User: The target is the CRM domain-containing protein from a Thiotrichaceae bacterium.

Target sequence: MAAEEIIHQQQKRKLRSLAHALRPIVTVGGSGLTPAVLNEIELSLNHHELLKIKLSCGDKAARKKVREEICSETGGHLIQEIGGIIVIYRKTKVITKKSKSKKNAPNKRQPGKARIAESRPSRRR

Starting minibinder: SNYSKEELEKRVRELAVSYGNYLEEAFDYAKREGLISEEQGRRYENFVEDSDLFEEFLSALSDEDLERFYRKYLSLIKKNQ

Predicted starting complex, target first:
């Protein structure tokens, strides 16, 4: 995964402050981290650098395994883990693709705004 | 307080889901006011990233100290709304 990027505690603190307004938009249920759920997490991280996930799967040990697997599979960094809720940060690659052949300035989005992919030519901003 | 320790833990946990960003300030209060020892302060320092440490921290507080922690945590949340 990405270079062993070190996220400083002050940066994590800022990310936690941004995360407090998020709602958990992904839930990992009793079936665990299925390919469908993992894909949903991946798509969400492509649009938002900061993602809050509810772990409603199994006991504490199962939730810990799922959290570790999410971070390993997505390359996301664990920012917070409290009460079955985790917050993951992954820097978004702004340069892709597709939605427009004409590339403008990067879409300026602040981390921590939980927006499900809602209209896709995210361009402005 | 009219809450059992179990109920106080539940309430702190529920607040932490939405307001985890104030837990570090509440933890600093717990250290400053002696609700936990210096050794416990080092042990639990990163509990916002480790739910097992978070639960261990809650369990380590007496009923009285957990209530003080809860009240401080609530006040930090309200003060910053």
């Amino acid at each position: 995964m990405a270079a062993e990027e070190i996220i400083h505690q002050q940066q994590k603190r800022k990310l936690r402050s941004l995360a407090h307004a998020l709602r958990p938009i992904v839930t990992v249920g009793g079936s665990g981290l299925t390919p469908a759920v993992l894909n949903e997490i991946e798509l969400s991280l492509n649009h938002h650098e900061l993602l809050k996930i509810k772990l409603s799967c199994g006991d504490k040990a199962a939730r810990k395994k799922v959290r570790e697997e999410i971070c390993s599979e997505t390359g996301g960094h664990l920012i917070q883990e409290i009460g079955g809720i985790i917050v993951i940060y992954r820097k978004t690659k702004v340069i892709t693709k597709k939605s427009k052949s004409k590339k403008n300035a990067p879409n300026k989005r602040q981390p921590g705004k939980a927006r499900i992919a809602e209209s896709r030519p995210s361009r402005r901003r | 307080s009219n809450y059992s320790k179990e109920e106080l833990e539940k309430r702190v946990r529920e607040l932490a889901v939405s307001y985890g960003n104030y837990l570090e300030e509440a933890f600093d209060y717990a250290k400053r006011e002696g609700l936990i020892s210096e050794e416990q302060g080092r042990r639990y320092e990163n509990f916002v990233e480790d739910s097992d440490l978070f639960e261990e921290f809650l369990s380590a507080l007496s009923d009285e100290d957990l209530e003080r922690f809860y009240r401080k945590y609530l006040s930090l949340i309200k003060k910053n709304q």

Advisor: All structures and binding effects discussed here are computed, not measured.

User: Binder E49 forms salt bridges with target K12 and R16, while binder D50 sits near the like-charged target E81. Could E49N+D50Q give a tighter hold?

Advisor: No, a looser hold is predicted, so the starting design remains the incumbent. The mutant has no reliable pose. Losing E49's charge may outweigh any relief near E81, though the mutations aren't separated.

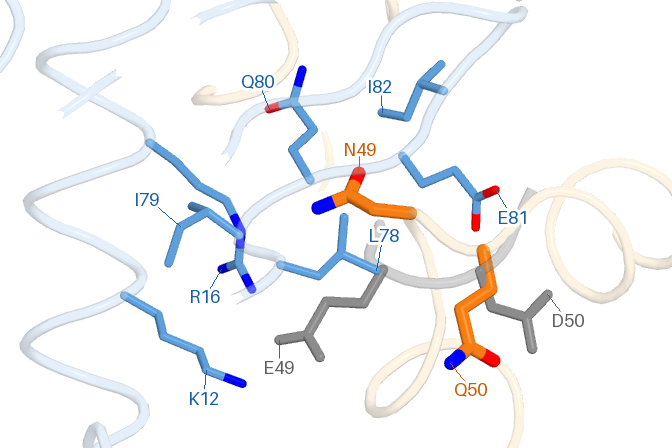
E49N+D50Q overlaid on the earlier pose near target K12, R16 and E81, with old side chains gray, new ones orange and target residues blue. Throughout, dashed lines are the polar contacts of just the one model drawn; only those that persist from model to model count as bonds in the text.

User: In the binder's helices, G20 grazes target Q80 and K72 has no steady contact. Is G20A+K72R likely to be stickier?

Advisor: Yes, likely stickier, and it becomes the incumbent. A20 brushes target R16, Q80 and I82, binder V48 now packs against Q80, and R72 makes no lasting contact. Alanine may steady the helix and fill a small gap, but neither mutation is tested alone.

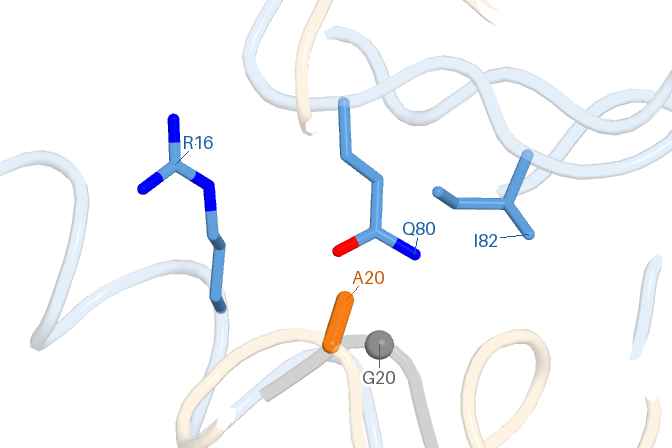
G20A beside target R16, Q80 and I82.

User: Is the interaction likely to be reinforced by E49D, at the loop residue that pairs with target K12 and R16?

Advisor: No, likely undermined, with no dependable pose. Aspartate keeps the charge but is shorter, so reach probably matters too.

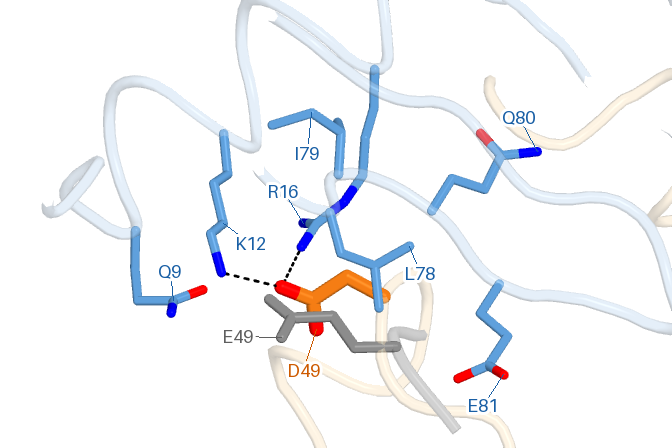
E49D near target K12 and R16.

User: Binder N21, in the second helix, rests against target R16 and S17. Is N21H a poorer binder than the incumbent?

Advisor: No, it is predicted to bind far better and takes over. H21 also reaches target H20, so its ring plausibly covers more of that target helix. Elsewhere, binder V17 gains a backbone hydrogen bond to target Q80 and packing on I85, and binder D50 pairs with target K64.

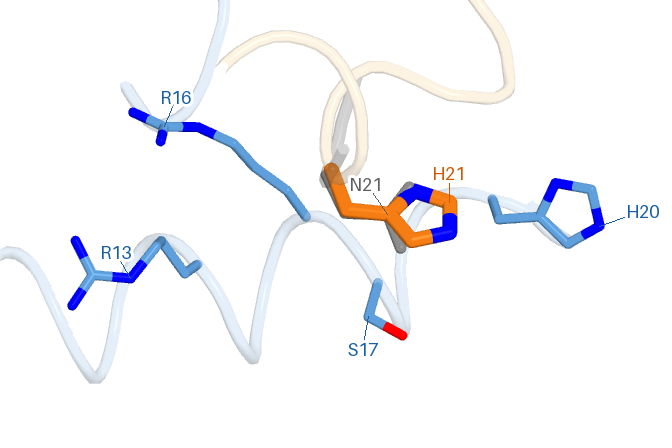
N21H with target R13, R16, S17 and H20.

User: Binder R13 skims target I82 and G83, and binder D50 lies near target E81 while pairing with K64. Sort R13Y+D50E: stronger, weaker or no change?

Advisor: Much weaker, by prediction. Y13 packs on G83 and hydrogen-bonds to its backbone, and E50 keeps the K64 bridge. Binder S51 also bonds to G83, but V17 loses its bond to Q80. The new contacts may come at the cost of a shifted fit.

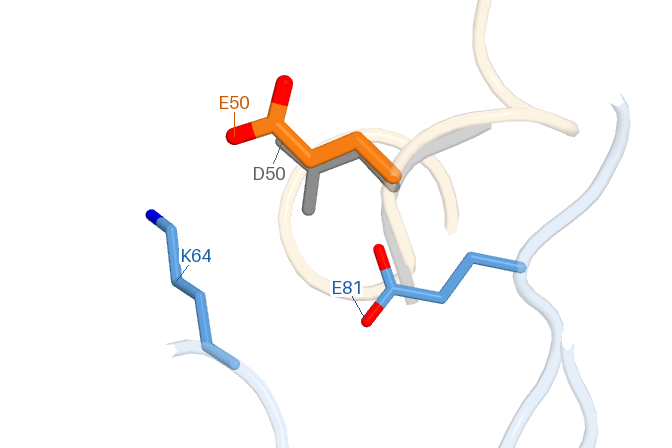
D50E with target K64 and E81.

User: Binder Y19 lies against target H20, and binder E24 forms a salt bridge with target R13. Could Y19N+E24H tighten the hold?

Advisor: No, the modelled hold is looser. N19 hardly reaches H20, and H24 touches R13 without the bridge. Losing either the aromatic packing or the charge pair could be responsible.

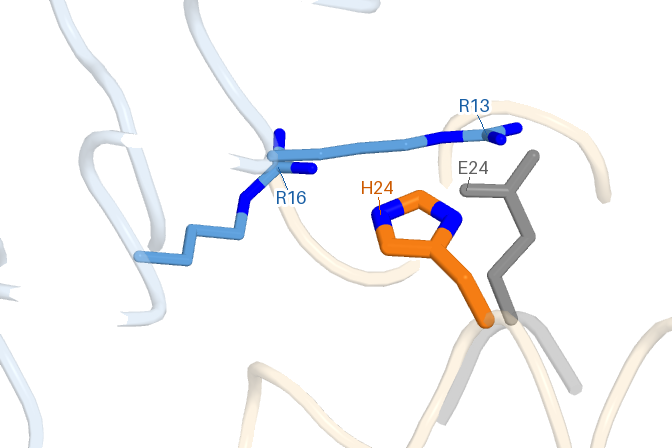
E24H near target R13 and R16.

User: Is Y19K+E49K likely to be stickier? It replaces the binder's ring against target H20 and its acid between target K12 and R16.

Advisor: No, likely far less sticky, and no convincing pose emerges. K49 would face positive charges, suggesting repulsion, though losing Y19 may contribute.

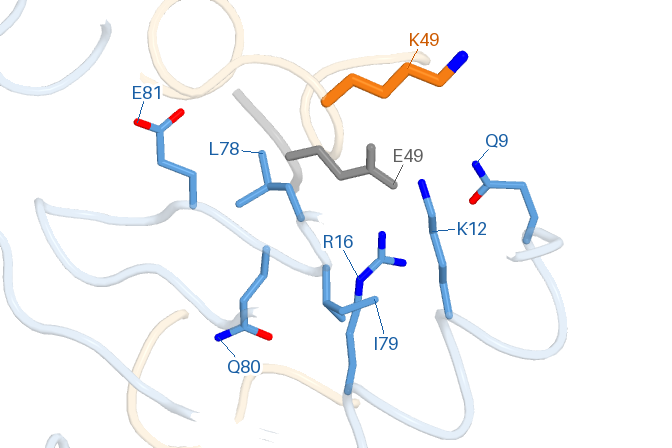
E49K overlaid on the earlier pose near target K12 and R16.

User: Binder V17, in the first helix, packs on target I82 and I85, with backbone hydrogen bonds to K52 and Q80. Is V17E likely to reinforce the interaction?

Advisor: No, likely undermined severely. E17 keeps only the I85 contact. A charged side chain probably suits this hydrophobic patch poorly.

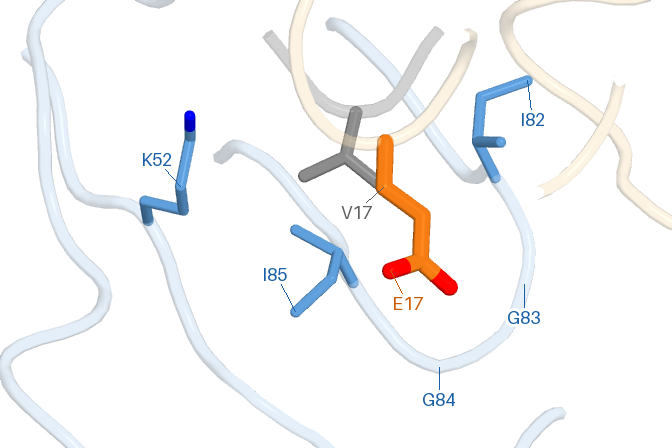
V17E near target K52, I82 and I85.

User: Binder S18 has a backbone hydrogen bond to target H20. With valine's isoleucine-facing position also changed, is V17E+S18K a poorer binder?

Advisor: Yes, it is predicted to be poorer. K18 keeps the H20 bond, while E17 touches I85 and bonds to the backbone of target G84. Packing on target Q80 passes from binder V48 to A20. The setback is smaller than with V17E alone, so S18K may partly compensate.

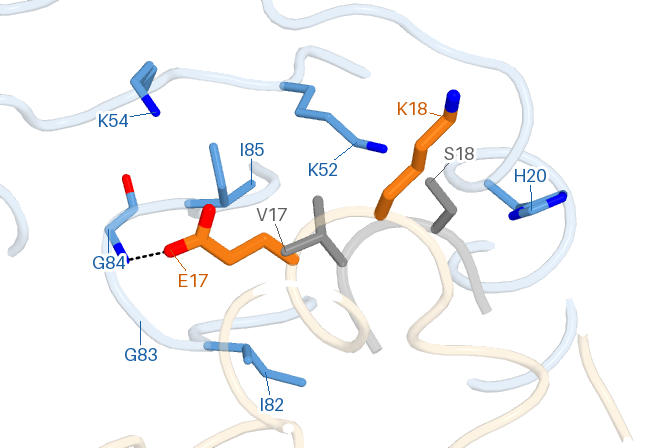
V17E+S18K near target H20, G84 and I85.

User: Binder F47, in a loop, only grazes target E81. Is F47R stronger, weaker or unchanged?

Advisor: Much weaker in the prediction. R47 still just grazes E81, while binder E24 loses its bridge to target R13 and binder S51 its backbone bond to E81. Phenylalanine may support the binder's own shape, which would explain such distant effects.

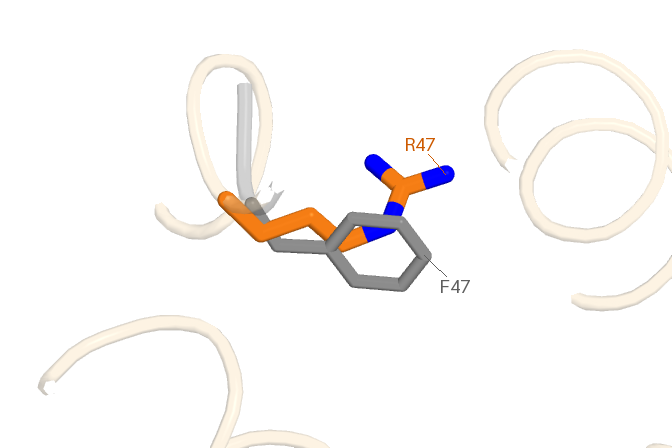
F47R, with no target residue close enough to draw.

User: Binder E6 and L76, in the first and last helices, have no steady target contact. Could E6A+L76I tighten the hold?

Advisor: Yes, a tighter hold is predicted, making this the incumbent. Neither new residue touches the target consistently, so the contacts don't explain the gain.

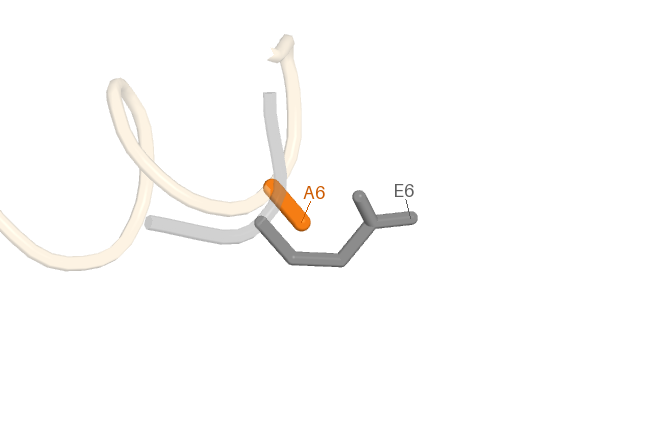
E6A, with no target residue close enough to draw.

User: Here binder V17 contacts target Q80, I82 and I85, and S18 bonds to target H20. Is V17E+S18R likely to be stickier?

Advisor: No, likely much less sticky. R18 preserves the H20 bond, but E17 retains only I82. Binder R13 comes off target G83, and binder V48 off Q80. Disturbing the hydrophobic patch is again a plausible cause.

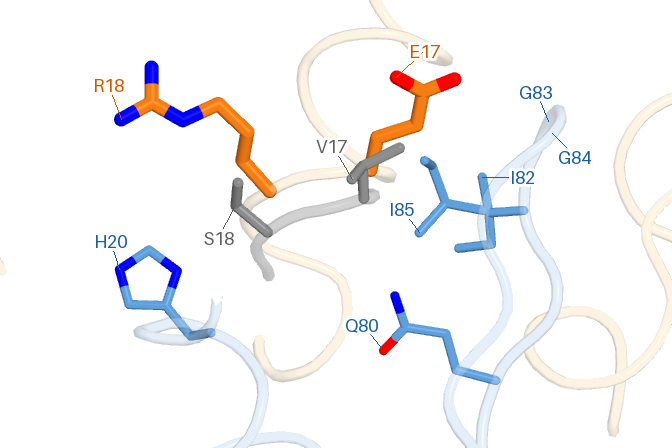
V17E+S18R near target H20, Q80, I82 and I85.

User: Is V17E alone likely to reinforce this incumbent's interaction, at that same site beside target I82 and I85?

Advisor: No, likely undermined. E17 touches I82 but loses I85 and the Q80 bond, although binder A20 gains packing on Q80. Glutamate again seems a poor substitute, and the larger drop with S18R suggests arginine adds to the harm.

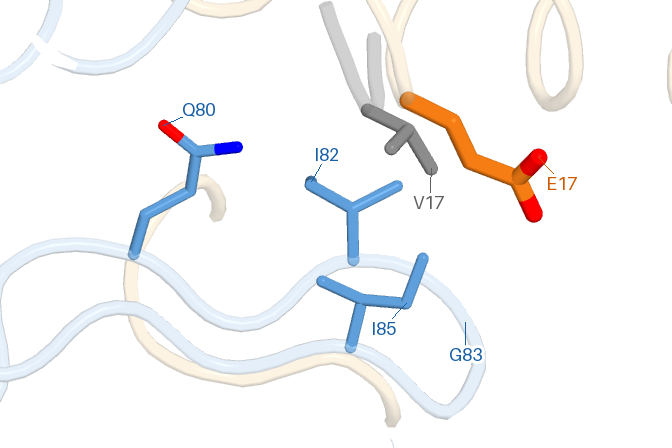
V17E near target Q80, I82 and I85.

User: Binder L23 lightly touches target I82, and binder E49 bridges to target K12 and R16. Is L23V+E49F a poorer binder?

Advisor: Yes, far poorer by prediction, with no trustworthy pose. Phenylalanine cannot form salt bridges, which fits the other E49 mutants, though L23V may share the blame.

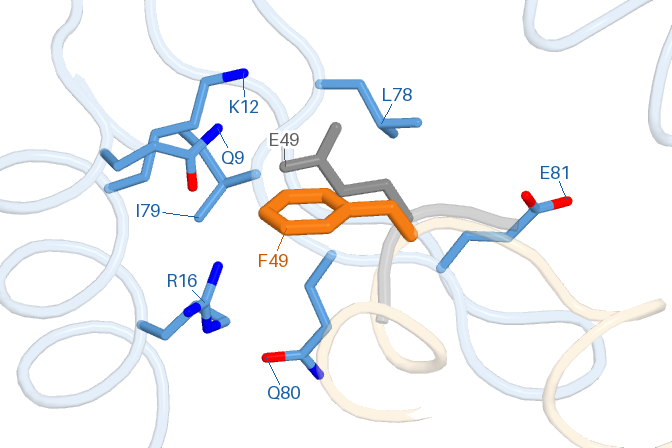
E49F near target K12 and R16.

User: Binder A16 packs against target I82, which binder L23 also brushes. Where does A16G+L23R fall: stronger, weaker or no change?

Advisor: Much weaker, as modelled, and its placement is uncertain. Glycine removes a packing methyl group and can loosen a helix, while arginine brings charge near a hydrophobic residue. Either could matter.

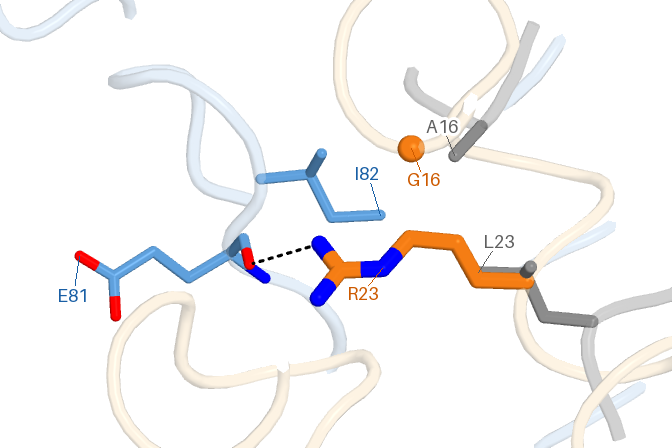
A16G+L23R near target E81 and I82.

User: Binder A20 skims target R16, Q80 and I82, and binder L23 skims I82. Could A20L+L23I give a tighter hold?

Advisor: No, a far looser hold is expected. L20 packs on Q80 and I82, but I23 loses contact. Binder V17 gives up Q80 and I82, and binder R13 leaves G83. Leucine may wedge the first helix away, although its effect isn't isolated.

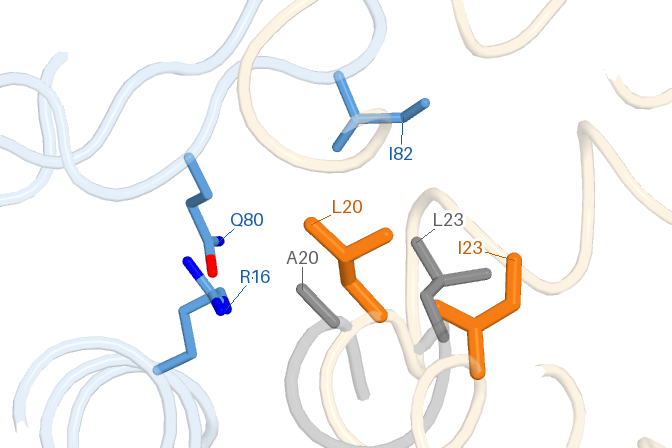
A20L+L23I near target R16, Q80 and I82.

User: Which design comes out best, and what does this target want?

Advisor: The best carries E6A+G20A+N21H+K72R+L76I. It has a confident modelled interface and is predicted to bind far better than the start.

Final sequence: SNYSKAELEKRVRELAVSYAHYLEEAFDYAKREGLISEEQGRRYENFVEDSDLFEEFLSALSDEDLERFYRRYLSIIKKNQ

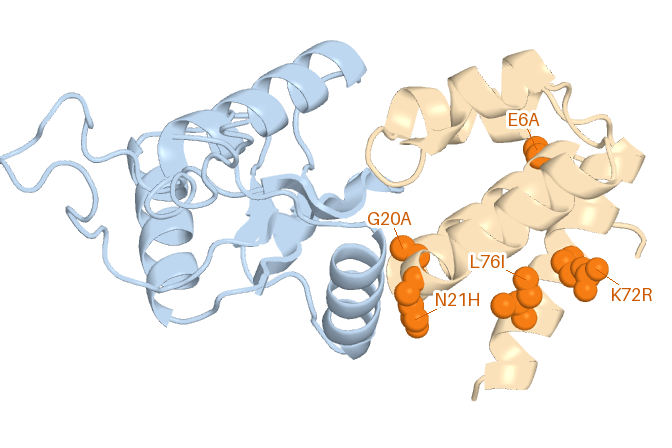
The final complex, with the target pale blue, the binder pale orange and side chains changed from the start as orange spheres.

Along the target's helix, the predictions favor histidine at binder position 21, against target R16, S17 and H20, and glutamate at 49, pairing with target K12 and R16. Even aspartate falls short there. Binder Y19 against target H20 and binder E24 against target R13 also seem worth keeping, though they are only changed alongside other residues.

Around target I82 and I85, the predictions favor nonpolar binder residues: A16, V17, F54 and probably a small alanine at 20. Binder V48 and S51 secure the target's strand through backbone hydrogen bonds with E81.

They disfavor glutamate at binder 17, replacing E49, and arginine in place of F47, despite its slight contact. With less certainty, they also argue against bulk at binder 20 and replacing L23.